Target, DUF3783 domain-containing protein from Eubacteriales (possibly one domain of it): MERIVLYNVKHSENIIKSASNMRIKSIVLSEDMTSKTLKDVLDSAKDYKSGDDIFYNEAKAGIVIFCNVTDKHMDKLLFELRNGSSKADYKAVQTKTNSQWTITRILAQMERESMEYRRSLSAVRT

Starting binder, an antibody Fv with heavy-chain and light-chain variable domains: VH: QVKLVESGGGVVQPGRSLRLSCEASGFTSNFVQYHWVRQAPGKGLEWVAVIKYDGYKIYYADSVKGRFTISRDNSKNTVFMQMDSLRAEDTAVYYCHRLERYDDIYFSYWGQGTLVTVSS VL: DIQMTQSPSTLSASVGDRVTITCRASQSIDNYLAWYQQKAGKAPKLLIYKASTLQSGVPSRFSGSGSETDFTLTISSLQPDDVATYYCQQQYSDTYTFGQGTKVEIK

The predicted pose of the binder on its target:
Amino acid sequence: MERIVLYNVKHSENIIKSASNMRIKSIVLSEDMTSKTLKDVLDSAKDYKSGDDIFYNEAKAGIVIFCNVTDKHMDKLLFELRNGSSKADYKAVQTKTNSQWTITRILAQMERESMEYRRSLSAVRT
Amino acid sequence: QVKLVESGGGVVQPGRSLRLSCEASGFTSNFVQYHWVRQAPGKGLEWVAVIKYDGYKIYYADSVKGRFTISRDNSKNTVFMQMDSLRAEDTAVYYCHRLERYDDIYFSYWGQGTLVTVSS
Amino acid sequence: DIQMTQSPSTLSASVGDRVTITCRASQSIDNYLAWYQQKAGKAPKLLIYKASTLQSGVPSRFSGSGSETDFTLTISSLQPDDVATYYCQQQYSDTYTFGQGTKVEIK
Repeated sequence: MERIVLYNVKHSENIIKSASNMRIKSIVLSEDMTSKTLKDVLDSAKDYKSGDDIFYNEAKAGIVIFCNVTDKHMDKLLFELRNGSSKADYKAVQTKTNSQWTITRILAQMERESMEYRRSLSAVRT
Repeated sequence: QVKLVESGGGVVQPGRSLRLSCEASGFTSNFVQYHWVRQAPGKGLEWVAVIKYDGYKIYYADSVKGRFTISRDNSKNTVFMQMDSLRAEDTAVYYCHRLERYDDIYFSYWGQGTLVTVSS
Repeated sequence: DIQMTQSPSTLSASVGDRVTITCRASQSIDNYLAWYQQKAGKAPKLLIYKASTLQSGVPSRFSGSGSETDFTLTISSLQPDDVATYYCQQQYSDTYTFGQGTKVEIK
């Protein structure tokens, strides 16, 4: 079952709609849910429905997590995140490893990956 | 900063097995793919196998399906390829190729290759 | 599997010439095509991905174009450092097939 998990995504209704057009369900997290593991979120959280409240705080990082999403659907959604109105600081794929991590820990890992990426861009190419 | 080192190549008789290793240094991206790509002496590149993410998705070329097994030890940042029932046509330099993305920007890293020779 | 057919097999040109290499897919691959450069005795190097996006650090004389089934790698002004074999690779399907390669030489 294809799903995306969203936390703190700017203008997230647009990416949620794009996912829904591809039959991908969305789980939108409130701030208190970041202490849950990704597995617990996927097992217990309700799918987003039009009109539900959506948490957003511009001072915090946002993330979209692709859960069992096909590579083609993921590429389309990543294109939308780059070129459309929905913005997330981080994008991740659910893995067996990170399914056991809290959302907070996944965010911290993505921040480390982002720092390494920026460092790679500023260094001489290897 | 990312470096890939292949090992495990050598000379073996047909029907025997080898295990290739690809050890990656540096940070591992969540959107990572590891490929094995081989090149027979004087020939072009041939894609062999891919392992995506933490091993969730694995695909093989038809020429090796059922004989080769790609796997990954995420704790050691190492990718393996078990090569069973080796044939003369498997003789090649085997490259480890790491393909990863951040958003829609791709990064490509190649090892130096390890030579596998299958002969009587 | 998706077959990738490159032409020409070998290309000989003078320094400063515009060089064009083509790659044809047996079915539509949208824009999921990469170009690689391989110099003798070395591992390949990614030049272009998604048909036209130039990899960081690749000289601007390299460009890619095309979509669906027909793709082109262009070197606007051939340099001695560009002597290599060039490969296309489709990244549309999960079997990531390469073209046969195009060897570029200086006259």

Everything here, structures and outcomes alike, is computed; no assay has tested any of it. Residues are numbered sequentially along each chain, not by an antibody scheme.

The site on the target combines helices, strands and loops, and it is chemically mixed. Target Asp71 and Asp75 supply negative charge, while Lys72, Arg82, Lys91 and Lys96 supply positive charge. Phe66, Met74, Ala92 and Val93 offer a greasy patch, and Tyr117 and Leu121 offer another on a helix.

In the starting model, heavy-chain Phe31 covers the first patch, and heavy-chain Tyr102 and Phe107 reach the second. Heavy-chain Lys52 and Lys57 pair with target Asp71. Heavy-chain Arg101 and light-chain Lys50 pair with target Asp75. Each round below changes the template, meaning the best design so far, and a mutation is carried forward only if the prediction improves.

### Round 1: heavy-chain 33 and 55, light-chain 92

Would heavy-chain p.Gln33Glu and p.Gly55Glu, together with light-chain p.Tyr92Asp, leave the binder binding the target any differently from the template? Heavy-chain Gln33 and Gly55 have no steady contact with the target. Light-chain Tyr92 packs on target Lys72 and hydrogen-bonds to it.

Yes, more strongly, according to the prediction, and all three mutations join the template. Heavy-chain Glu55 now rests on target Thr95 and Lys96 and hydrogen-bonds to Thr97, while light-chain Asp92 forms a salt bridge with Lys72. Heavy-chain Glu33 lies near target Asp71, a like charge that probably doesn't help. New acids beside target lysines are a plausible reason for the gain, but the round can't divide the credit.

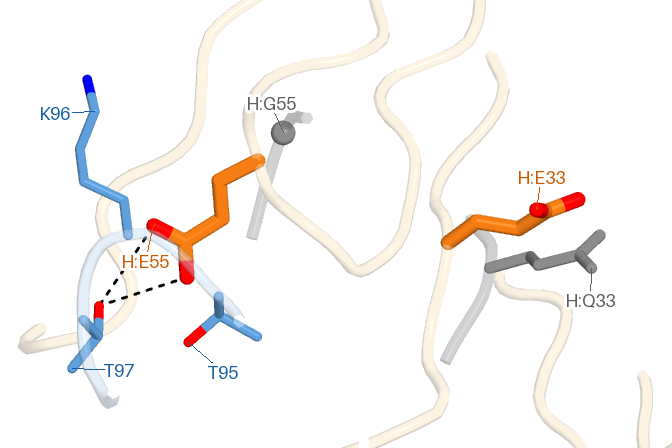
Heavy-chain p.Gly55Glu and p.Gln33Glu near target Thr95, Lys96 and Thr97, with the old side chains in gray, the new ones in orange and the target's residues in blue. Each close-up shows one of several predicted models, with close polar atoms joined by dashes; the text goes by what most predictions agree on, which may be fewer bonds.

### Round 2: heavy-chain 102

How would you characterise the impact of heavy-chain p.Tyr102His on the bound state? Tyr102, in CDR-H3, packs against target Tyr117.

The bound state is predicted to be essentially unaltered, so the template keeps Tyr102. His102 still packs on target Tyr117. Both side chains are aromatic, which may be why the swap costs so little.

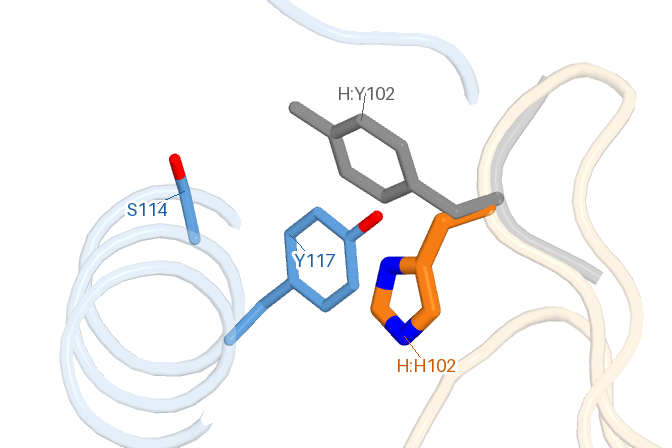
Heavy-chain p.Tyr102His beside target Ser114 and Tyr117.

### Round 3: heavy-chain 31

What verdict would you give heavy-chain p.Phe31Trp for binding the target? Phe31, in CDR-H1, lies against target Phe66, Met74, Lys91, Ala92 and Val93.

Favourable: modelled binding goes up, and Trp31 enters the template. It keeps every one of those contacts, adds target Leu78, and its side chain hydrogen-bonds to the backbone of Lys91. A larger aromatic side chain that can also hydrogen-bond likely suits this patch better than phenylalanine. Nearby, heavy-chain Asp103 gives up its salt bridge with target Lys91, evidently an affordable loss.

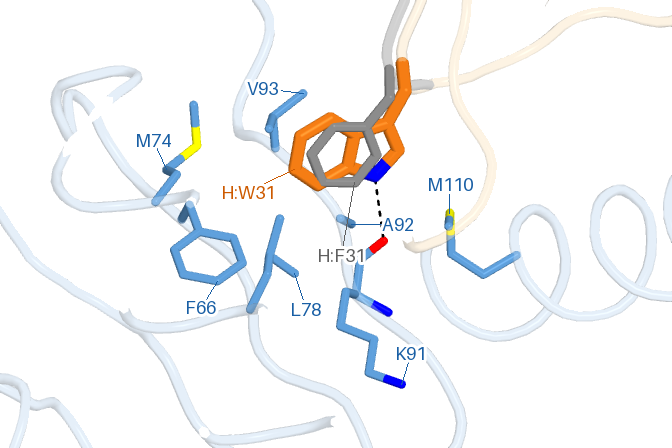
Heavy-chain p.Phe31Trp against target Phe66, Met74, Leu78, Lys91, Ala92, Val93 and Met110.

### Round 4: heavy-chain 31 and 105, light-chain 55

Which direction does the affinity for the target move with heavy-chain p.Trp31Phe and p.Ile105His plus light-chain p.Gln55Glu? Trp31 has the contacts just described, Ile105 packs on target Leu121, and light-chain Gln55 touches nothing steadily.

Downward, by a large predicted margin, and the template stands. Phe31 still covers the greasy patch but lacks the hydrogen bond to Lys91. His105 trades its contact with Leu121 for a hydrogen bond to target Arg82, and light-chain Glu55 remains without a contact. Losing Trp31 probably contributes, though the shares of the three mutations can't be separated.

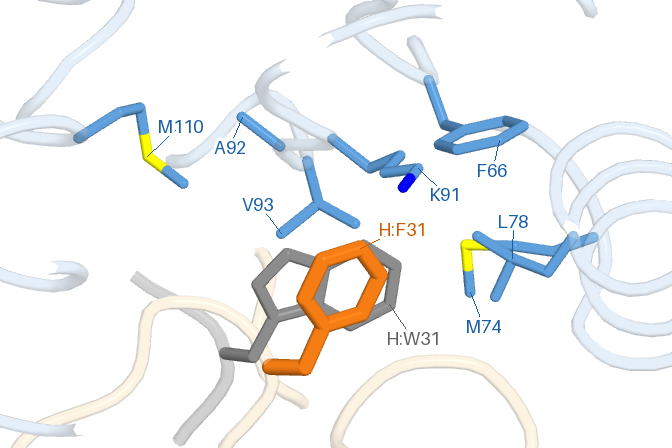
Heavy-chain p.Trp31Phe against target Phe66, Met74, Leu78, Lys91, Ala92, Val93 and Met110.

### Round 5: heavy-chain 30, 53 and 56

After heavy-chain p.Asn30Ser, p.Tyr53Leu and p.Tyr56Met, how well does this binder bind? Asn30 packs on target Ala92 and Met110, its side chain hydrogen-bonds to the backbone of Val93, and its own backbone bonds to Glu113. Tyr53 hydrogen-bonds to target Asp71 and packs on Met74 and Val93. Tyr56 packs on Lys96.

Probably far less well than before, so none of the three is kept. Ser30 retains the bond to Val93 but not the one to Glu113. Leu53 can't hydrogen-bond to Asp71 through its side chain, a likely part of the cost. Met56 actually touches more of the target, adding Gln94 and Thr95, so contact alone doesn't settle the matter.

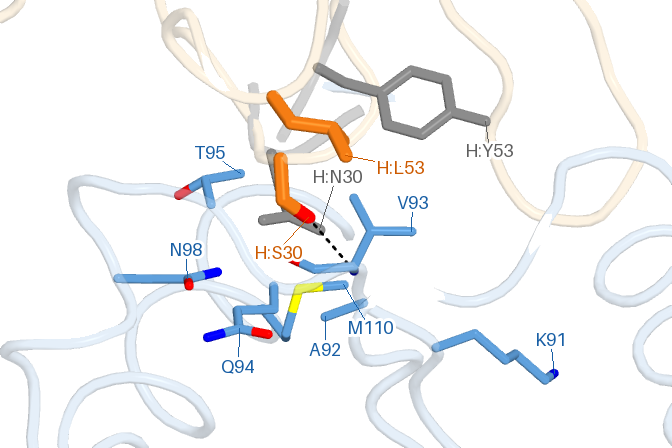
Heavy-chain p.Asn30Ser and p.Tyr53Leu near target Lys91, Ala92, Val93, Gln94, Thr95, Asn98 and Met110.

### Round 6: heavy-chain 30, 57 and 103

What do heavy-chain p.Asn30Lys, p.Lys57Thr and p.Asp103Glu do to the binder's affinity for the target? Asn30 holds the contacts listed in the previous round. Lys57 now only grazes target Asn68, and Asp103 forms a salt bridge with Arg82.

They are predicted to lower it, and the template is unchanged. Lys30 hydrogen-bonds to the backbone of target Lys91 and still packs on Met110, but the links to Val93 and Glu113 are gone. Thr57 has no steady contact, and Glu103 pairs with Lys91 instead of Arg82. Since Glu103 keeps its charge and finds a partner, the lost bonds at position 30 are a reasonable suspect, though not an isolated one.

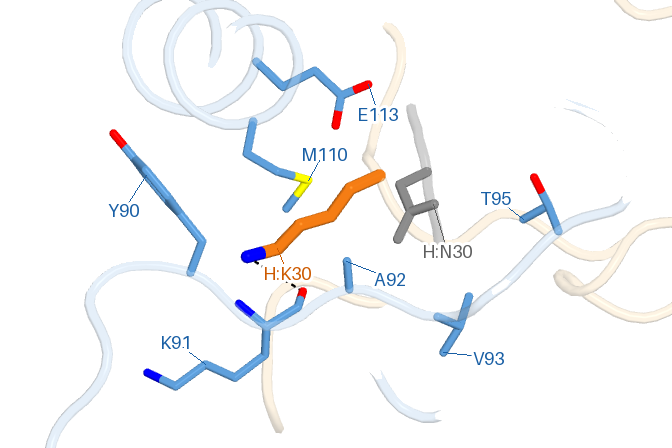
Heavy-chain p.Asn30Lys near target Tyr90, Lys91, Ala92, Val93, Thr95, Met110 and Glu113.

### Round 7: heavy-chain 30, 31 and 102

Would heavy-chain p.Asn30Ile, p.Trp31Leu and p.Tyr102Phe leave the binder binding the target any differently from the template? Asn30 and Trp31 anchor CDR-H1 as before. Tyr102 now hydrogen-bonds to target Ser114 and packs on Tyr117 and Leu121.

Yes, much more weakly, by the prediction, and all three are dropped. The model gives no trustworthy placement for this variant, so there are no new contacts to interpret. All three replacements have side chains that can't hydrogen-bond, which may matter at a site where the originals do.

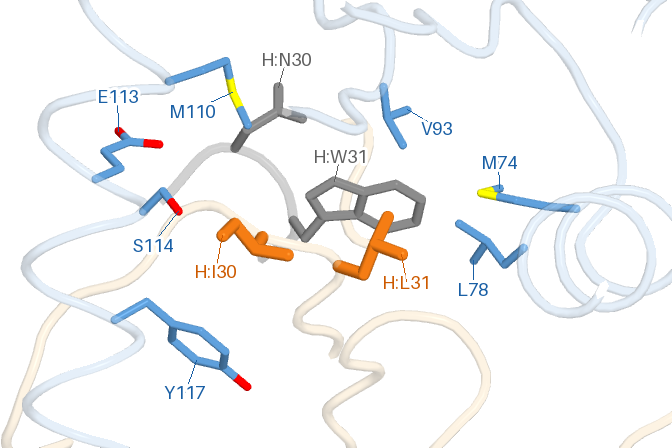
Heavy-chain p.Trp31Leu and p.Asn30Ile near target Met74, Leu78, Val93, Met110, Glu113, Ser114 and Tyr117.

### Round 8: heavy-chain 102 and 107, light-chain 32

How would you characterise the impact of heavy-chain p.Tyr102Trp and p.Phe107Thr, with light-chain p.Tyr32Trp, on the bound state? Tyr102 has the contacts given in the last round. Phe107 packs on target Tyr117 and Leu121, and light-chain Tyr32 packs on Lys72 and hydrogen-bonds to Asp75.

The bound state is predicted to be destabilised, and the template stays as it was. Trp102 packs on target Glu113 and Tyr117 but loses Ser114 and Leu121. Thr107 reaches nothing steadily, and light-chain Trp32 keeps its packing without the hydrogen bond. The small, polar Thr107 is a likely weak point against a greasy patch, but the three effects are mixed.

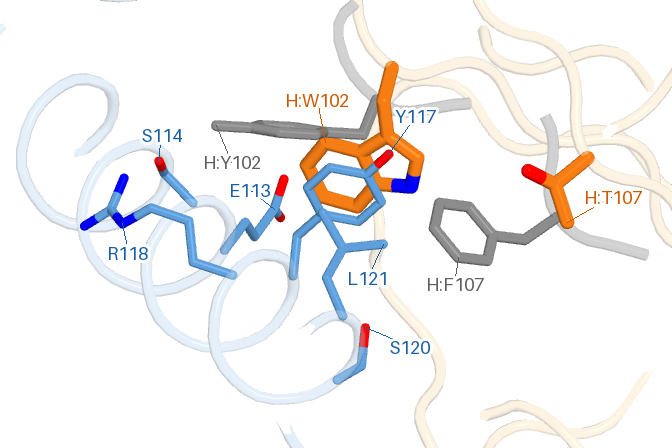
Heavy-chain p.Tyr102Trp and p.Phe107Thr near target Glu113, Ser114, Tyr117, Arg118, Ser120 and Leu121.

### Round 9: heavy-chain 31, 57 and 102

What verdict would you give heavy-chain p.Trp31Phe, p.Lys57Thr and p.Tyr102Phe for binding the target? Trp31 spans the patch from target Phe66 to Val93, Lys57 grazes Asn68, and Tyr102 bonds to Ser114.

Unfavourable: computed binding goes down, and nothing is carried forward. Phe31 loses target Leu78 and the hydrogen bond to Lys91. Phe102 still packs on Ser114 and Tyr117 but, without a hydroxyl, can't keep the hydrogen bond to Ser114. Thr57 makes no steady contact. Less hydrogen bonding is a fair inference for the drop, shared among the mutations in unknown proportion.

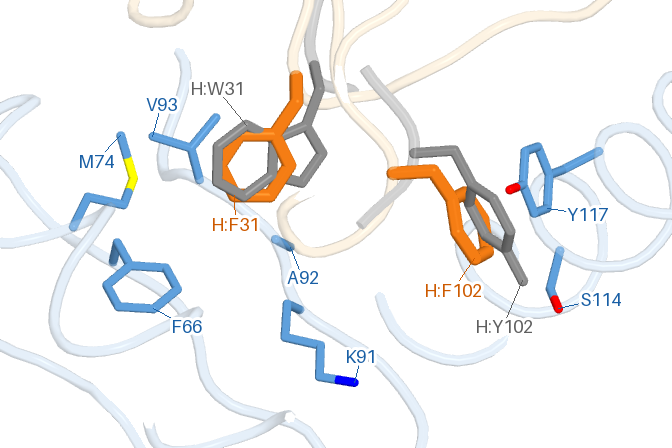
Heavy-chain p.Trp31Phe and p.Tyr102Phe near target Phe66, Met74, Lys91, Ala92, Val93, Ser114 and Tyr117.

### Round 10: heavy-chain 101

Which direction does the affinity for the target move with heavy-chain p.Arg101Pro? Arg101, in CDR-H3, forms a salt bridge with target Asp75.

Sharply downward, the prediction says, and Arg101 stays. The model finds no dependable placement for the variant, so its contacts can't be read. Proline is uncharged and can't replace the salt bridge, which probably accounts for at least part of the loss.

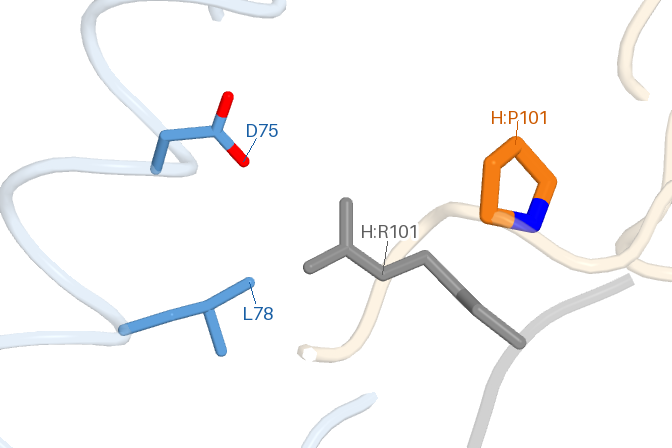
Heavy-chain p.Arg101Pro laid onto the earlier design's pose, near target Asp75 and Leu78.

### Round 11: heavy-chain 31

After heavy-chain p.Trp31Met, how well does this binder bind? Trp31 packs on target Phe66, Met74, Leu78, Lys91, Ala92 and Val93, and hydrogen-bonds to the backbone of Lys91.

Probably less well than before, so Trp31 remains. Met31 is greasy and still touches most of the patch, but it loses Met74 and the hydrogen bond. Hydrophobicity alone seems not to be enough here.

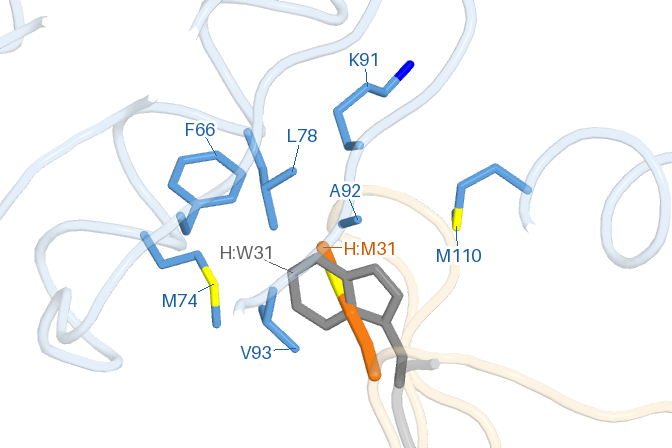
Heavy-chain p.Trp31Met against target Phe66, Met74, Leu78, Lys91, Ala92, Val93 and Met110.

### Round 12: heavy-chain 105 and 107, light-chain 32

What do heavy-chain p.Ile105Asn and p.Phe107Gly, with light-chain p.Tyr32Arg, do to the binder's affinity for the target? Ile105 and Phe107 both pack on target Leu121, Phe107 also on Tyr117. Light-chain Tyr32 packs on Lys72 and hydrogen-bonds to Asp75.

They are expected to lower it, and the template is kept. Light-chain Arg32 gains a salt bridge with target Asp75, but heavy-chain Arg101 loses its own with the same residue. Asn105 only grazes Tyr117 and Gly107 touches nothing steadily. Giving up two greasy side chains beside Leu121 likely hurts, though the round doesn't isolate it.

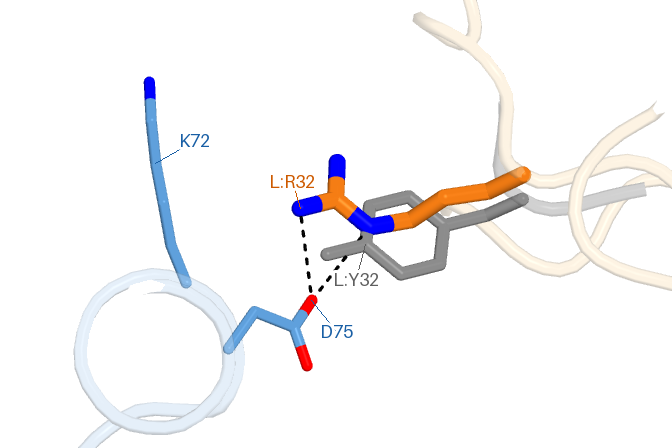
Light-chain p.Tyr32Arg near target Lys72 and Asp75.

### Round 13: light-chain 50

Would light-chain p.Lys50Tyr leave the binder binding the target any differently from the template? Lys50, in CDR-L2, forms a salt bridge with target Asp75.

Yes, far more weakly, in the model's estimate, and Lys50 stays. Tyr50 has no steady contact with the target. Tyrosine carries no positive charge to offer Asp75, the simplest explanation for the loss.

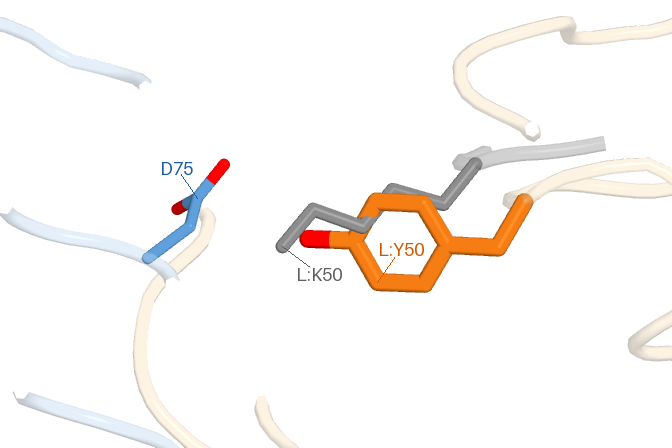
Light-chain p.Lys50Tyr near target Asp75.

### Round 14: heavy-chain 100

How would you characterise the impact of heavy-chain p.Glu100Asn on the bound state? Glu100, in CDR-H3, hydrogen-bonds to target Tyr117 and packs on it.

The bound state is predicted to be strongly destabilised, and the template keeps Glu100. Asn100 is still polar, but it is shorter and makes no steady contact. Lost reach is a plausible cause. Heavy-chain Asp54 picks up bonds to Thr97, which evidently don't compensate.

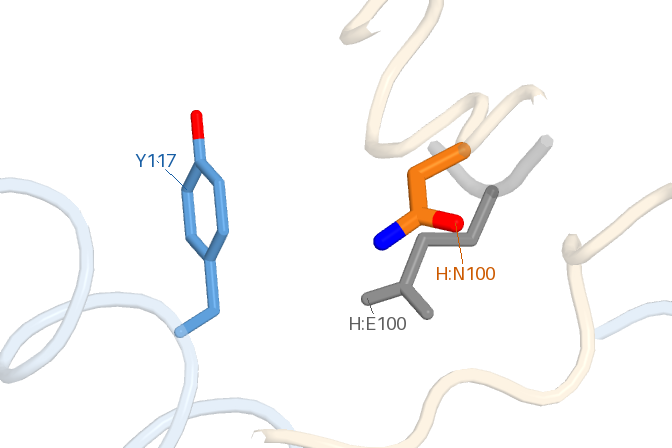
Heavy-chain p.Glu100Asn near target Tyr117.

### Round 15: heavy-chain 27, 104 and 107

What verdict would you give heavy-chain p.Phe27Asn, p.Asp104Glu and p.Phe107Met for binding the target? Phe27 packs on target Glu116 and Tyr117, Asp104 forms a salt bridge with Arg82, and Phe107 packs on Tyr117 and Leu121.

Strongly unfavourable: predicted binding falls a long way, and all three are set aside. Glu104 preserves the salt bridge. Asn27 keeps Glu116 but loses Tyr117, and Met107 merely brushes Ser120. The missing aromatic contacts with Tyr117 are the likelier problem, with no way to apportion it.

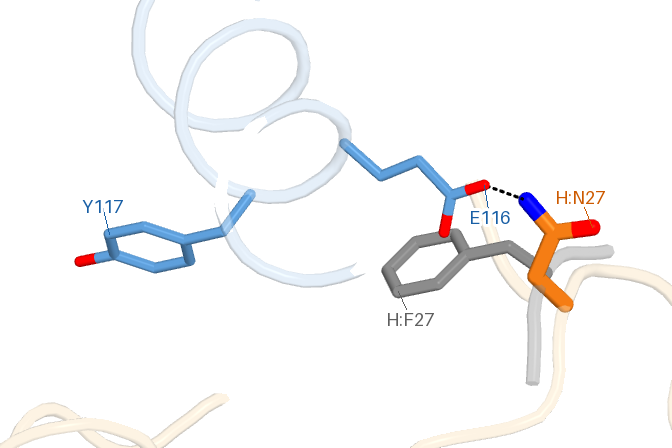
Heavy-chain p.Phe27Asn near target Glu116 and Tyr117.

### Round 16: heavy-chain 52

Which direction does the affinity for the target move with heavy-chain p.Lys52Leu? Lys52, in CDR-H2, forms a salt bridge with target Asp71.

Downward, and by a large predicted step, so Lys52 stays. Leu52 hardly meets Asp71. An uncharged, greasy side chain can't satisfy that acid, which probably explains much of the result.

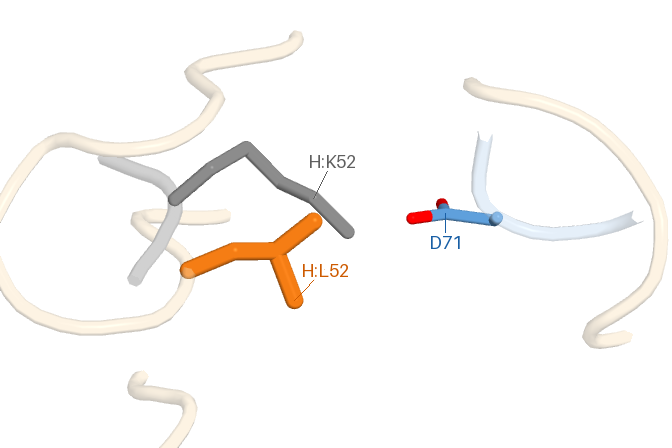
Heavy-chain p.Lys52Leu near target Asp71.

### Round 17: heavy-chain 31

After heavy-chain p.Trp31Glu, how well does this binder bind? Trp31 still fills the greasy patch and bonds to the backbone of target Lys91.

Probably far less well than before, and the template keeps Trp31. Glu31 touches only target Ala92 and Val93, bonds to the backbone of Val93, and sits near the like charge of Glu113. The whole binder also shifts on the target. A charged side chain is likely a poor match for this patch.

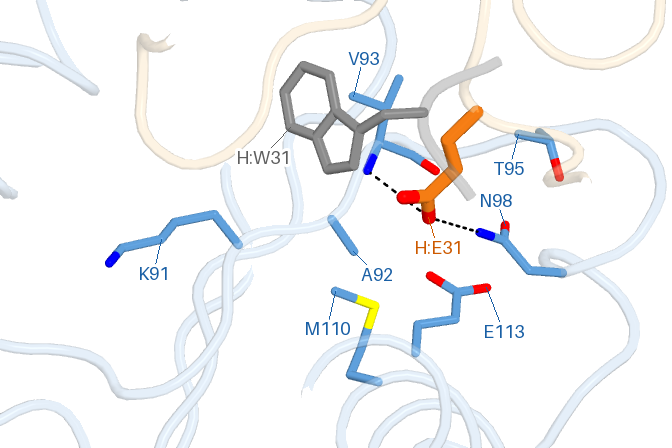
Heavy-chain p.Trp31Glu near target Lys91, Ala92, Val93, Thr95, Asn98, Met110 and Glu113.

### The best design

The overall best is the template from round 3. It carries heavy-chain p.Phe31Trp, p.Gln33Glu and p.Gly55Glu and light-chain p.Tyr92Asp, and is predicted to bind far better than the starting design.

Best design, heavy chain and light chain: VH: QVKLVESGGGVVQPGRSLRLSCEASGFTSNWVEYHWVRQAPGKGLEWVAVIKYDEYKIYYADSVKGRFTISRDNSKNTVFMQMDSLRAEDTAVYYCHRLERYDDIYFSYWGQGTLVTVSS VL: DIQMTQSPSTLSASVGDRVTITCRASQSIDNYLAWYQQKAGKAPKLLIYKASTLQSGVPSRFSGSGSETDFTLTISSLQPDDVATYYCQQQDSDTYTFGQGTKVEIK

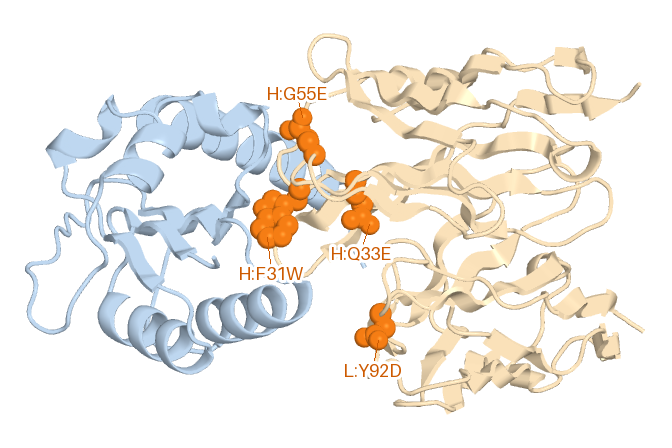
The whole final complex, with the target in pale blue, the binder in pale orange and the side chains that differ from the start as orange spheres.

### What this target wants from a binder

The predictions favor a large aromatic side chain at heavy-chain 31, over target Phe66, Met74, Leu78 and Val93. Tryptophan beats phenylalanine in a direct swap, and methionine and glutamate each do worse on their own. Leucine also appears in a losing group.

They also favor positive charge facing the target's acids: heavy-chain Lys52 for Asp71, and heavy-chain Arg101 and light-chain Lys50 for Asp75. Each was replaced alone by an uncharged residue, with a large predicted loss every time. Heavy-chain Glu100 looks equally important for its contact with target Tyr117, at least compared with asparagine.

Acids near the target's lysines look useful at heavy-chain 55 and light-chain 92, but those mutations arrived together with heavy-chain p.Gln33Glu, so their separate value is unknown.

Other lessons are softer. Every replacement of heavy-chain Asn30, Ile105 or Phe107 sits in a losing group, which hints at keeping a hydrogen-bonding residue at 30 and greasy ones at 105 and 107. Heavy-chain 102 tolerates histidine in place of tyrosine, as tested before Trp31 arrived; its other replacements were never tried alone. The roles of heavy-chain 57, 103 and 104 remain open.

What to avoid, on these predictions, is an acid at heavy-chain 31, the loss of a positive charge opposite Asp71 or Asp75, and, more tentatively, small or polar side chains facing Tyr117 and Leu121.